# Ranking minibinder variants against a DUF1499 domain-containing protein

The target was a DUF1499 domain-containing protein from Rhodobacterales.

Target sequence: MGRFASIFAVVATAGLAWFRLAPTEPAVWHVDPLRAPVPAGSGWLLRSGDGNGDAQRFSQPPGEVLAALDDIALATPRTDRVAGSTGTGRLTYVTRSLVFGFPDYTTVQAAPAEGGTELTVFARQRFGAKDMGVNRKRVEDWMARLRKRLG

Starting binder: SEEEREALKALARAFLEMMGAGAILSKNYKLYKIENAYYYENEDGNVYQHSAEDVPMMEALLEILQ

Predicted structure:
């Protein structure tokens, strides 16, 4: 009884600690969202043609769109920049859940398009079978704030 | 006890599933590479991105299932 409870606690703690603390290798997560697989319950992809939703269009140039989005992302609780910059046209962020600190990653890419910018967004969880809509909600919130800000 | 051992194995399986290893263990998965990333897709359409950093934990959990 005592030994089983101790072993169970160690395994549970180690697993949960890994999900919370596993390192983020930027090259693994800072991917081209135009080439990403479409999530089926573990994320949300805004991409022209085949995404869960469409790529988002803005009349502003790519740098301005990404600068505004970067401000919105970094104002989001428990969110940090992983890689990229407004100058490179691609940014990847990690957002950690409140209670357990599990990482979700959001990669955005702004490209010049007719009349402004086309923004592709790829959000996904690192651990778990289903994200329960968390990534869709975050992406929709970021897009709503972005449209309001860019007005 | 056998009940306790099965509980521990169930925990290990749950954690492995969260890491995408369950699809590999069942051998009912699609594996593909895009750029520097590998992806596993299970029968339900859930996609897991493989990371080499997760391998030591996956191996430790797999030993519990033996």
């Amino acid at each position: 009884m005592g030994r089983f409870a101790s072993i169970f606690a160690v395994v549970a703690t180690a697993g949960l600690a890994w999900f919370r603390l596993a390192p983020t290798e930027p090259a693994v997560w800072h991917v081209d969202p135009l080439r990403a697989p479409v999530p089926a319950g573990s994320g949300w992809l805004l991409r022209s043609g085949d995404g869960n939703g469409d790529a988002q269009r803005f009349s502003q140039p790519p740098g301005e769109v990404l600068a505004a989005l970067d401000d919105i992302a970094l104002a989001t609780p428990r969110t940090d920049r992983v890689a990229g910059s407004t100058g490179t046209g691609r940014l990847t962020y990690v957002t950690r859940s409140l209670v357990f600190g599990f990482p979700d990653y959001t990669t955005v890419q702004a490209a010049p398009a007719e009349g402004g910018t086309e923004l592709t967004v790829f959000a996904r969880q690192r651990f778990g079978a289903k994200d329960m809509g968390v990534n869709r909600k975050r992406v929709e919130d970021w897009m709503a704030r972005l449209r309001k800000r860019l007005g | 006890s056998e009940e306790e051992r099965e509980a521990l194995k169930a925990l290990a399986r749950a954690f492995l599933e969260m890491m995408g290893a369950g699809a590999i263990l069942s051998k009912n998965y699609k594996l593909y590479k895009i750029e520097n990333a590998y992806y596993y897709e299970n029968e339900d359409g859930n996609v897991y991105q493989h990371s080499a950093e997760d391998v030591p934990m996956m191996e430790a959990l797999l030993e519990i299932l033996q």

Binding was never measured; all structures and outcomes here came from computational prediction.

## 1. Tyr48Trp

Binder Tyr48, in strand 3, rested against target Ala129. With tryptophan there, the modelled interface improved, and this variant became the reference, the best design so far and the basis for subsequent mutations.

Trp48 kept the Ala129 contact and added a hydrogen bond to the target's Gly128 backbone, while binder Glu35 gained a salt bridge to target Arg35. The indole probably suited this target loop by combining a broad face with an NH donor.

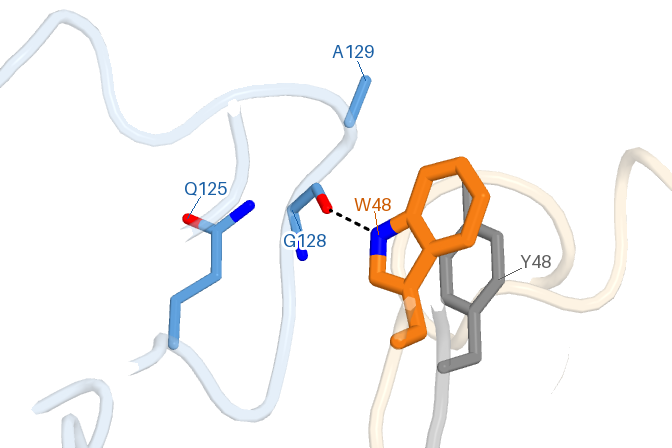
Tyr48Trp near target Gly128 and Ala129, with the old side chain gray, the new one orange and target residues blue. Each close-up shows one of several predicted models, with close polar atoms joined by dashes; the text follows the consensus of the predictions, so the two can differ.

## 2. Leu11Ala/Pro56Lys

In binder helix 1, Leu11 touched target Phe8, Val11 and Ala12; Pro56, in helix 3, had no steady partner. The pair scored above the reference and was carried forward.

Ala11 still reached target Phe8 and Val11, and Lys56 stayed off the interface. Nearby contacts shifted: binder Glu4 gained a salt bridge to target Arg3, while binder Leu8 lost target Phe8 and Val11. Alanine may have let helix 1 resettle, or removing proline may have steadied helix 3.

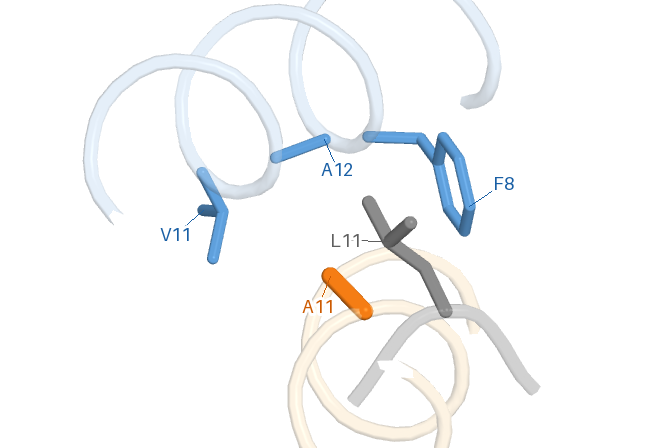
Leu11Ala beside target Phe8, Val11 and Ala12.

## 3. Glu3Arg/Ala7Ile/Asn36Tyr

Glu3 in binder helix 1 hydrogen-bonded to the target backbone at Met1 and Phe4, and nearby Ala7 touched target Phe4 and Ile7. Loop residue Asn36 met target Ala27. The ranking hardly moved, so the reference stayed.

Arg3 lost those hydrogen bonds, binder Ile7 met target Phe4 and Phe8, and Tyr36 added target Val28. Extra nonpolar contact may have offset the lost polar bonds.

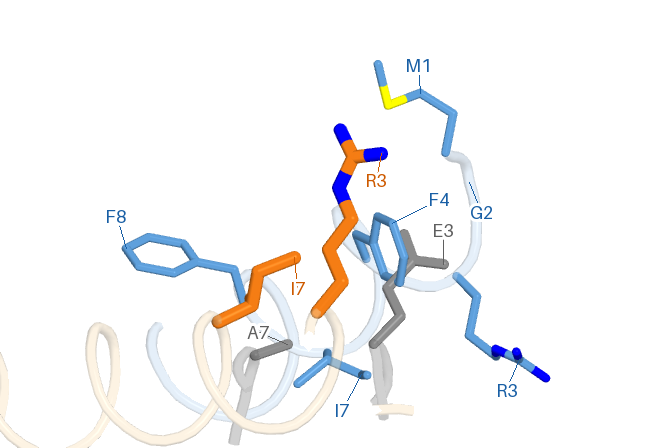
Ala7Ile and Glu3Arg with target Met1, Phe4, Ile7 and Phe8.

## 4. Phe15Tyr/Met19Thr/Ile34Asn

On binder helix 1, Phe15 lay against target Gly15 and Phe19, and Met19 against target Phe19 and Phe127. Ile34, in strand 1, touched target Arg35. The variant ranked about level with the reference and was not kept.

Tyr15 preserved the ring's contacts, Thr19 lost target Phe127, and Asn34 hydrogen-bonded to target Arg35. A polar gain plausibly balanced a hydrophobic loss.

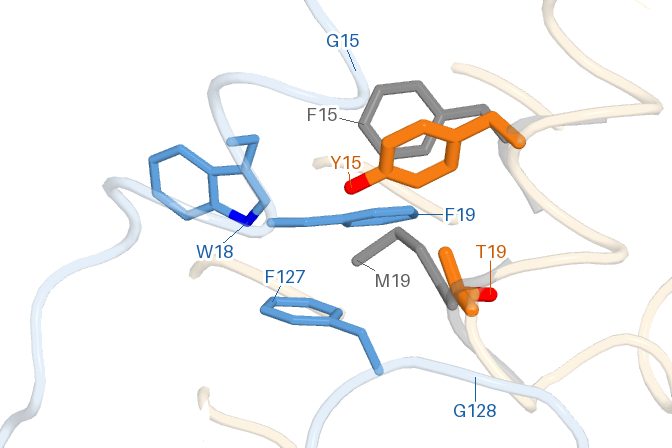
Met19Thr and Phe15Tyr near target Gly15, Phe19 and Phe127.

## 5. Glu17Arg/Asp54Lys

Binder Glu17, in helix 1, only grazed target Ala129, whereas Asp54, in helix 3, hydrogen-bonded to target Trp18 and formed a salt bridge with target Arg126. Reversing both charges brought a large predicted loss.

Arg17 remained peripheral. Lys54 reached the Arg126 backbone, but the salt bridge and the Trp18 hydrogen bond were gone. Placing a positive charge beside arginine was the likelier problem, though neither mutation was tested alone.

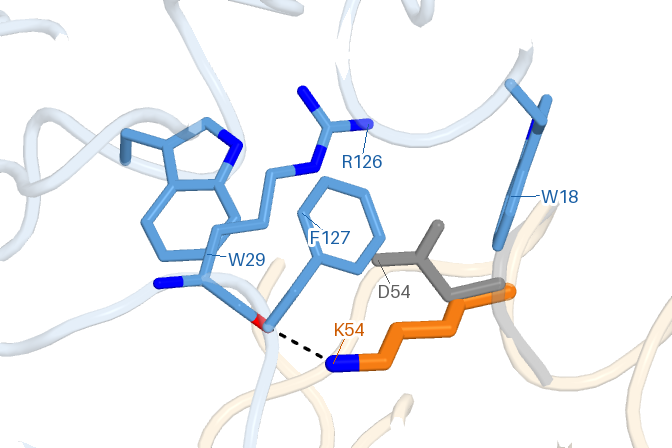
Asp54Lys among target Trp18, Arg126 and Phe127.

## 6. Phe15Thr/Asn36Tyr/Gly45Trp

The binder's Phe15 covered target Gly15 and Phe19, its Asn36 touched target Ala27, and its Gly45, in strand 3, brushed target Val38 and Ala40. This combination ranked far lower than the reference.

No reliable binding arrangement emerged, so contacts could not explain why. Tyr36 had been tolerated in variant 3, which cast more suspicion on a polar threonine facing a hydrophobic surface, or on Trp45.

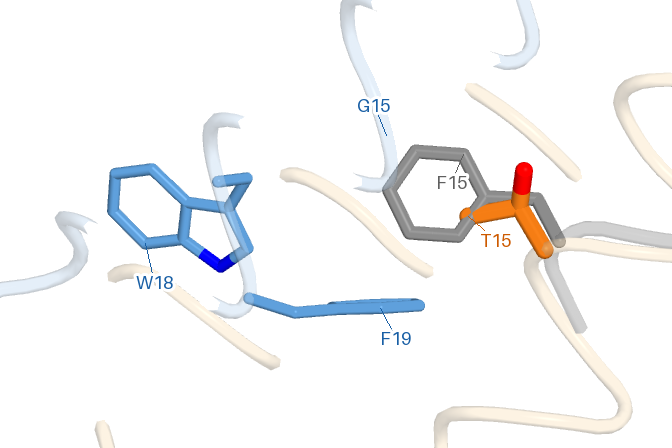
Phe15Thr with target Gly15, Trp18 and Phe19.

## 7. Ala10Tyr/Tyr39Glu

Ala10 in binder helix 1 sat against target Phe8, and Tyr39 in strand 2 against target Pro37. The variant was expected to be a much weaker binder.

Its placement on the target was too uncertain to read. Tyrosine may have crowded Phe8, and glutamate would be a poor substitute for an aromatic ring against proline; either could have contributed.

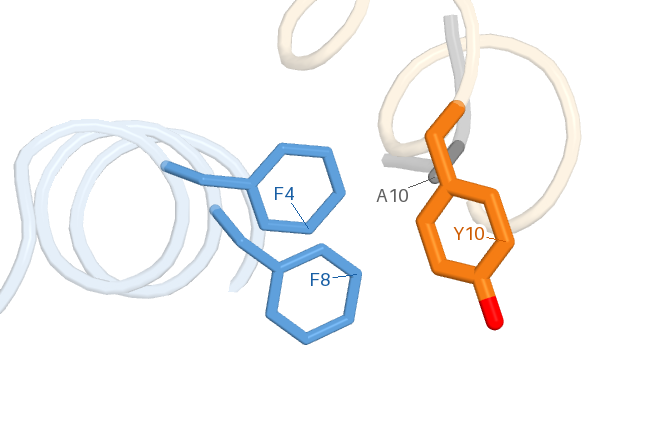
Ala10Tyr next to target Phe4 and Phe8.

## 8. Glu4Asp/Glu6Asn/Phe15Pro

All three sites lay in binder helix 1. Glu4 paired with target Arg3 and touched target Ile7, Glu6 skimmed target Phe4, and Phe15 met target Gly15 and Phe19. The modelled interface deteriorated.

Neither Asp4 nor Asn6 held a steady contact, and Pro15 scarcely reached Phe19. Aspartate may have been too short for the salt bridge, and proline, lacking a backbone NH, probably disturbed the helix.

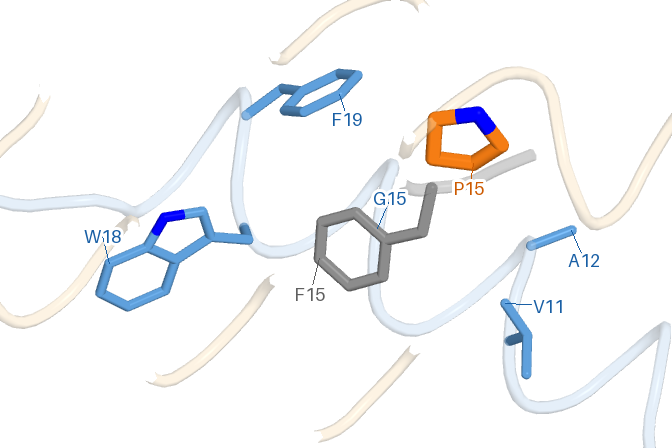
Phe15Pro opposite target Ala12, Gly15 and Phe19.

## 9. Tyr39Ser

Here only binder Tyr39, the strand 2 partner of target Pro37, was changed. The variant scored far below the reference.

The prediction could not settle on a bound position. This single mutation showed that Tyr39 mattered despite its modest footprint, perhaps because aromatic rings stack well on proline, or because it also supported the binder's fold. Its loss could have sufficed to explain variant 7.

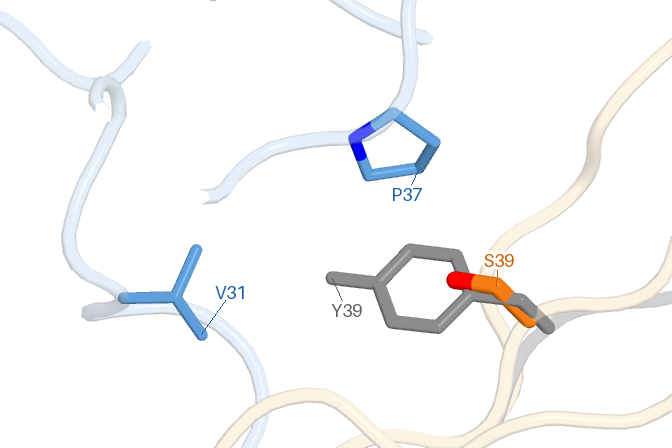
Tyr39Ser with target Val31 and Pro37.

## 10. Ala7Lys/His50Tyr

Binder Ala7 contacted target Phe4 and Ile7, while His50, in strand 3, lay loosely near target Val28, Trp29, Arg126 and Phe127. Predicted binding was essentially unchanged, and the reference stood.

Lys7 leaned on target Phe4 and Phe8, presumably through its hydrocarbon stem, and Tyr50 remained as loosely engaged as histidine. Both sites appeared to have room to spare.

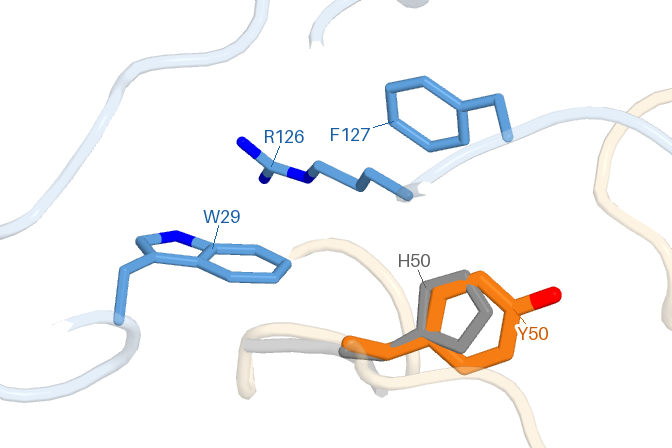
His50Tyr near target Trp29, Arg126 and Phe127.

## 11. Glu35Arg/Gln49Phe

Glu35, in a binder loop, touched target Val31 and hydrogen-bonded to the target's Asp32 backbone. Gln49, in strand 3, lay against target Trp29 and hydrogen-bonded to target Arg124 and the Val28 backbone. A large predicted loss followed.

There was no trustworthy complex to inspect. Phenylalanine cannot reproduce glutamine's side-chain hydrogen bonds, and the new arginine might have been repelled by the target's Arg35, but these effects were not separated.

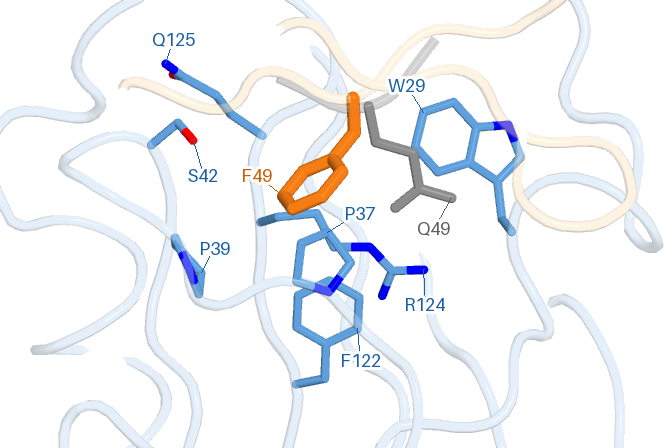
Gln49Phe amid target Trp29, Pro37, Phe122 and Arg124.

## 12. Phe15Val/Gly20Ser

Binder Phe15 faced target Gly15 and Phe19, and Gly20, in the loop after helix 1, made glancing contact with target Gly128 and Ala129. The variant ranked higher and became the reference.

Val15 kept both partners, whereas Ser20 had no lasting contact. Binder Ala21, Ala37 and His50 gained target Ala129, Val28 and Arg126, respectively, although binder Trp48 lost Ala129. A compact hydrophobe at position 15 may have allowed better seating, but valine was not tested alone.

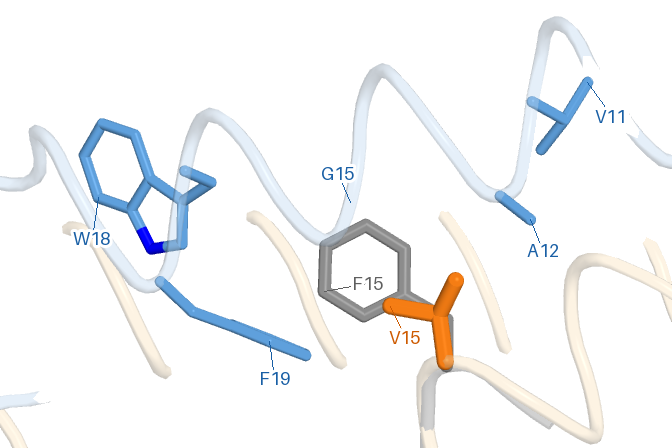
Phe15Val facing target Gly15, Trp18 and Phe19.

## 13. Ser20Gly/Tyr40Leu/Gly45Tyr

Neither Ser20 in the binder loop nor Tyr40 in strand 2 consistently touched the target, and Gly45 sat at the edge of target Val38 and Ala40. The result was a predicted gain, and all three mutations were kept, restoring the original Gly20.

Gly20 again skimmed target Gly128 and Ala129, Leu40 made no steady contact, and Tyr45 stayed marginal. Binder Met18 picked up target Leu16, but the contacts did not clearly explain the gain.

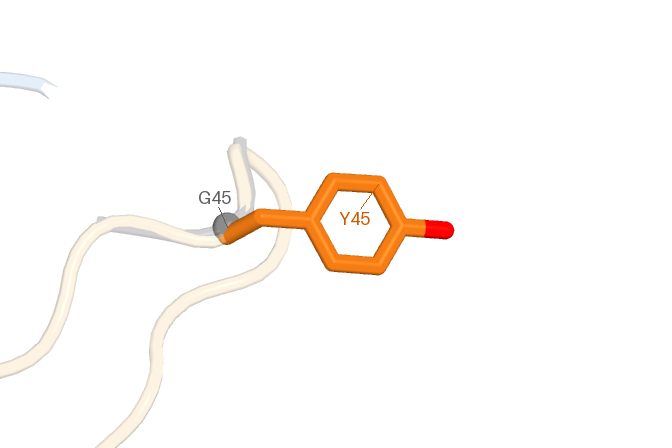
Gly45Tyr, with no target residue close enough to be drawn.

## 14. Val47Ile/Asp54Ala

Val47, in binder strand 3, touched target Pro37 and hydrogen-bonded through its backbone to target Ser42. Binder Asp54 paired with target Arg126 and contacted target Phe127. This variant scored below the reference.

Ile47 retained valine's interactions, while Ala54 lost its hold on the target. As in variant 5, the missing salt bridge was the likelier cause, though a cost from isoleucine could not be excluded.

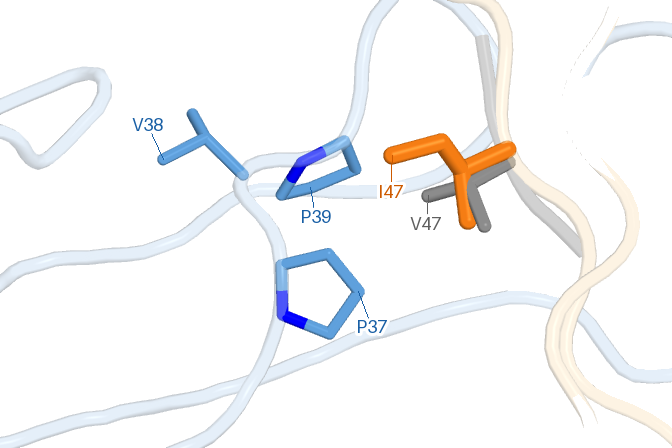
Val47Ile beside target Pro37, Val38 and Pro39.

## 15. Ala7Ile/Val47Phe

The binder's Ala7 met target Phe4 and Ile7, and its Val47 engaged target Pro37 and Ser42. With both enlarged, the modelled interface deteriorated sharply.

Binder Ile7 added target Phe8, and Phe47 added target Val38, Pro39 and Phe122, yet binder Ala10 and Ala14 lost Phe8. Since Ala7Ile had been tolerated in variant 3, the bulky ring at position 47 was the main suspect, possibly levering the binder out of position despite its extra contacts.

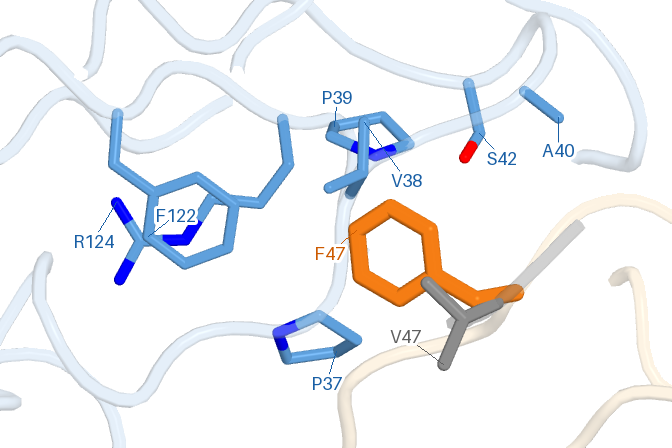
Val47Phe among target Pro37, Val38, Pro39 and Phe122.

## 16. Glu6Phe/Ser51Met

Glu6 in binder helix 1 hardly reached target Phe4. Ser51, in the loop after strand 3, touched target Val28 and hydrogen-bonded to target Arg126. The pair ranked far lower than the reference.

Phe6 settled against Phe4, and Met51 spread across target Glu25, Val28, Trp29 and Arg126 without the hydrogen bond. Replacing a small hydroxyl with a long nonpolar chain among charged residues probably hurt, although Phe6 may have shared the blame.

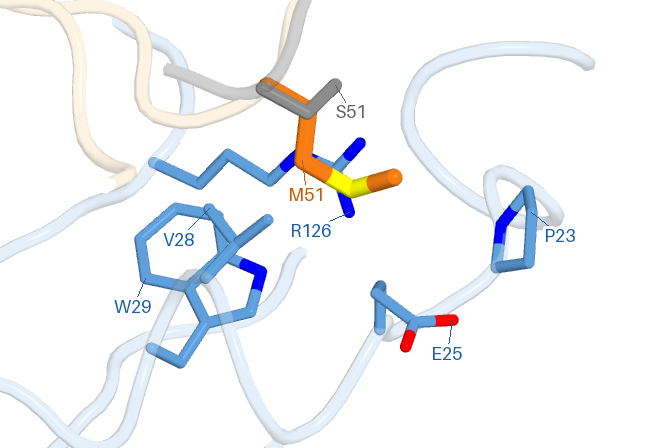
Ser51Met with target Glu25, Val28, Trp29 and Arg126.

## 17. Ile34Glu/Gln49Val

Binder Ile34 rested on target Arg35, while binder Gln49 linked target Val28, Trp29 and Arg124. The resulting design was expected to bind much more weakly.

Glu34 formed a salt bridge with Arg35, but Val49 found no stable partner. Together with variant 11, this suggested that glutamine's reach and hydrogen bonding were hard to replace, even with a new charge pair elsewhere.

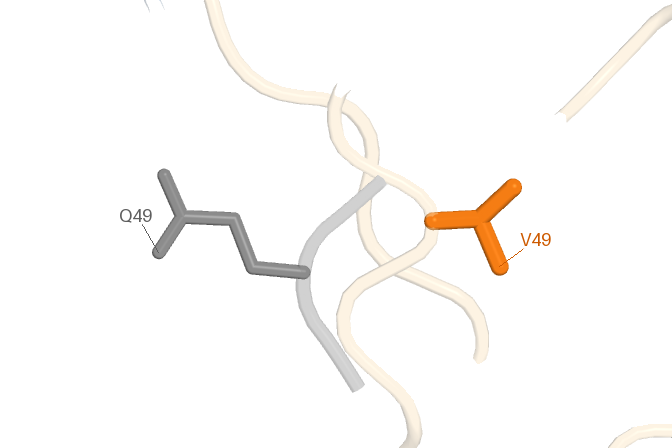
Gln49Val, with the old binder laid onto the new pose and no target residue near enough to be drawn.

## 18. Ala10Leu/Met19Trp/Asp44Phe

Binder Ala10 touched target Phe8, binder Met19 contacted target Phe19 and Phe127, and loop residue Asp44 grazed target Ala40. These larger side chains produced a predicted loss.

Leu10 added target Phe4, Trp19 added target Trp18, and Phe44 had no steady partner. Meanwhile, binder Val15 lost target Phe19, and binder Met18 lost its backbone hydrogen bond to target Gly128. The added bulk may have displaced well-seated neighbors.

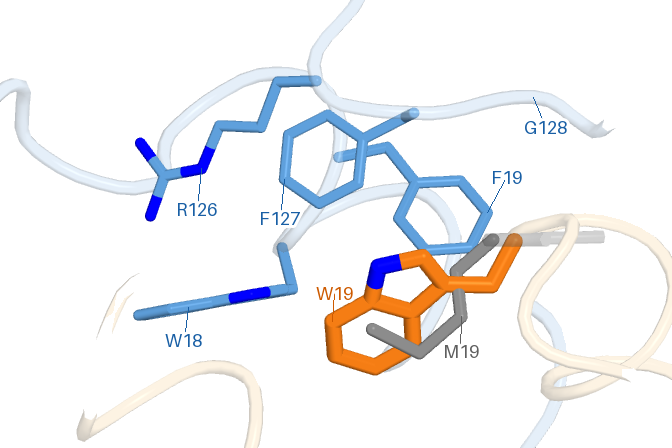
Met19Trp near target Trp18, Phe19, Phe127 and Gly128.

## The best design and what the target wants

Variant 13 was the overall best, ranking far above the start with a confidently predicted interface. It carried Leu11Ala/Phe15Val/Tyr40Leu/Gly45Tyr/Tyr48Trp/Pro56Lys.

Final binder: SEEEREALKAAARAVLEMMGAGAILSKNYKLYKIENAYYLENEDYNVWQHSAEDVKMMEALLEILQ

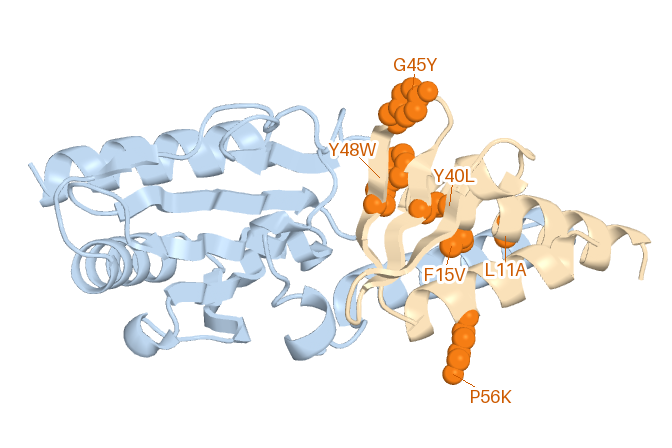
The final complex, with the target pale blue, the binder pale orange and side chains that differ from the start as orange spheres.

Against the target's hydrophobic helix, from Phe4 to Phe19, the predictions favored compact nonpolar residues at binder positions 10, 11 and 15, with more latitude at position 7. Binder Met18 and Met19 extended this surface and made backbone hydrogen bonds to target Gly128. At target Pro37, the preferred binder partners were an aromatic Tyr39 and a modest aliphatic Val47, while Trp48 suited the target's Gly128 loop.

Around target Arg124 and Arg126, the predictions favored polar binder side chains: an amide at 49, a small hydroxyl at 51 and a negative charge at 54. Only positions 39 and 48 were tested singly, so the other preferences were inferred from combinations.

The predictions argued against removing the binder's Tyr39 ring, putting proline in helix 1, neutralizing or reversing Asp54, and replacing Gln49 or Ser51 with hydrophobes. They also disfavored designs with bulky residues at binder positions 10, 19 or 47, where new contacts tended to come at the expense of existing ones.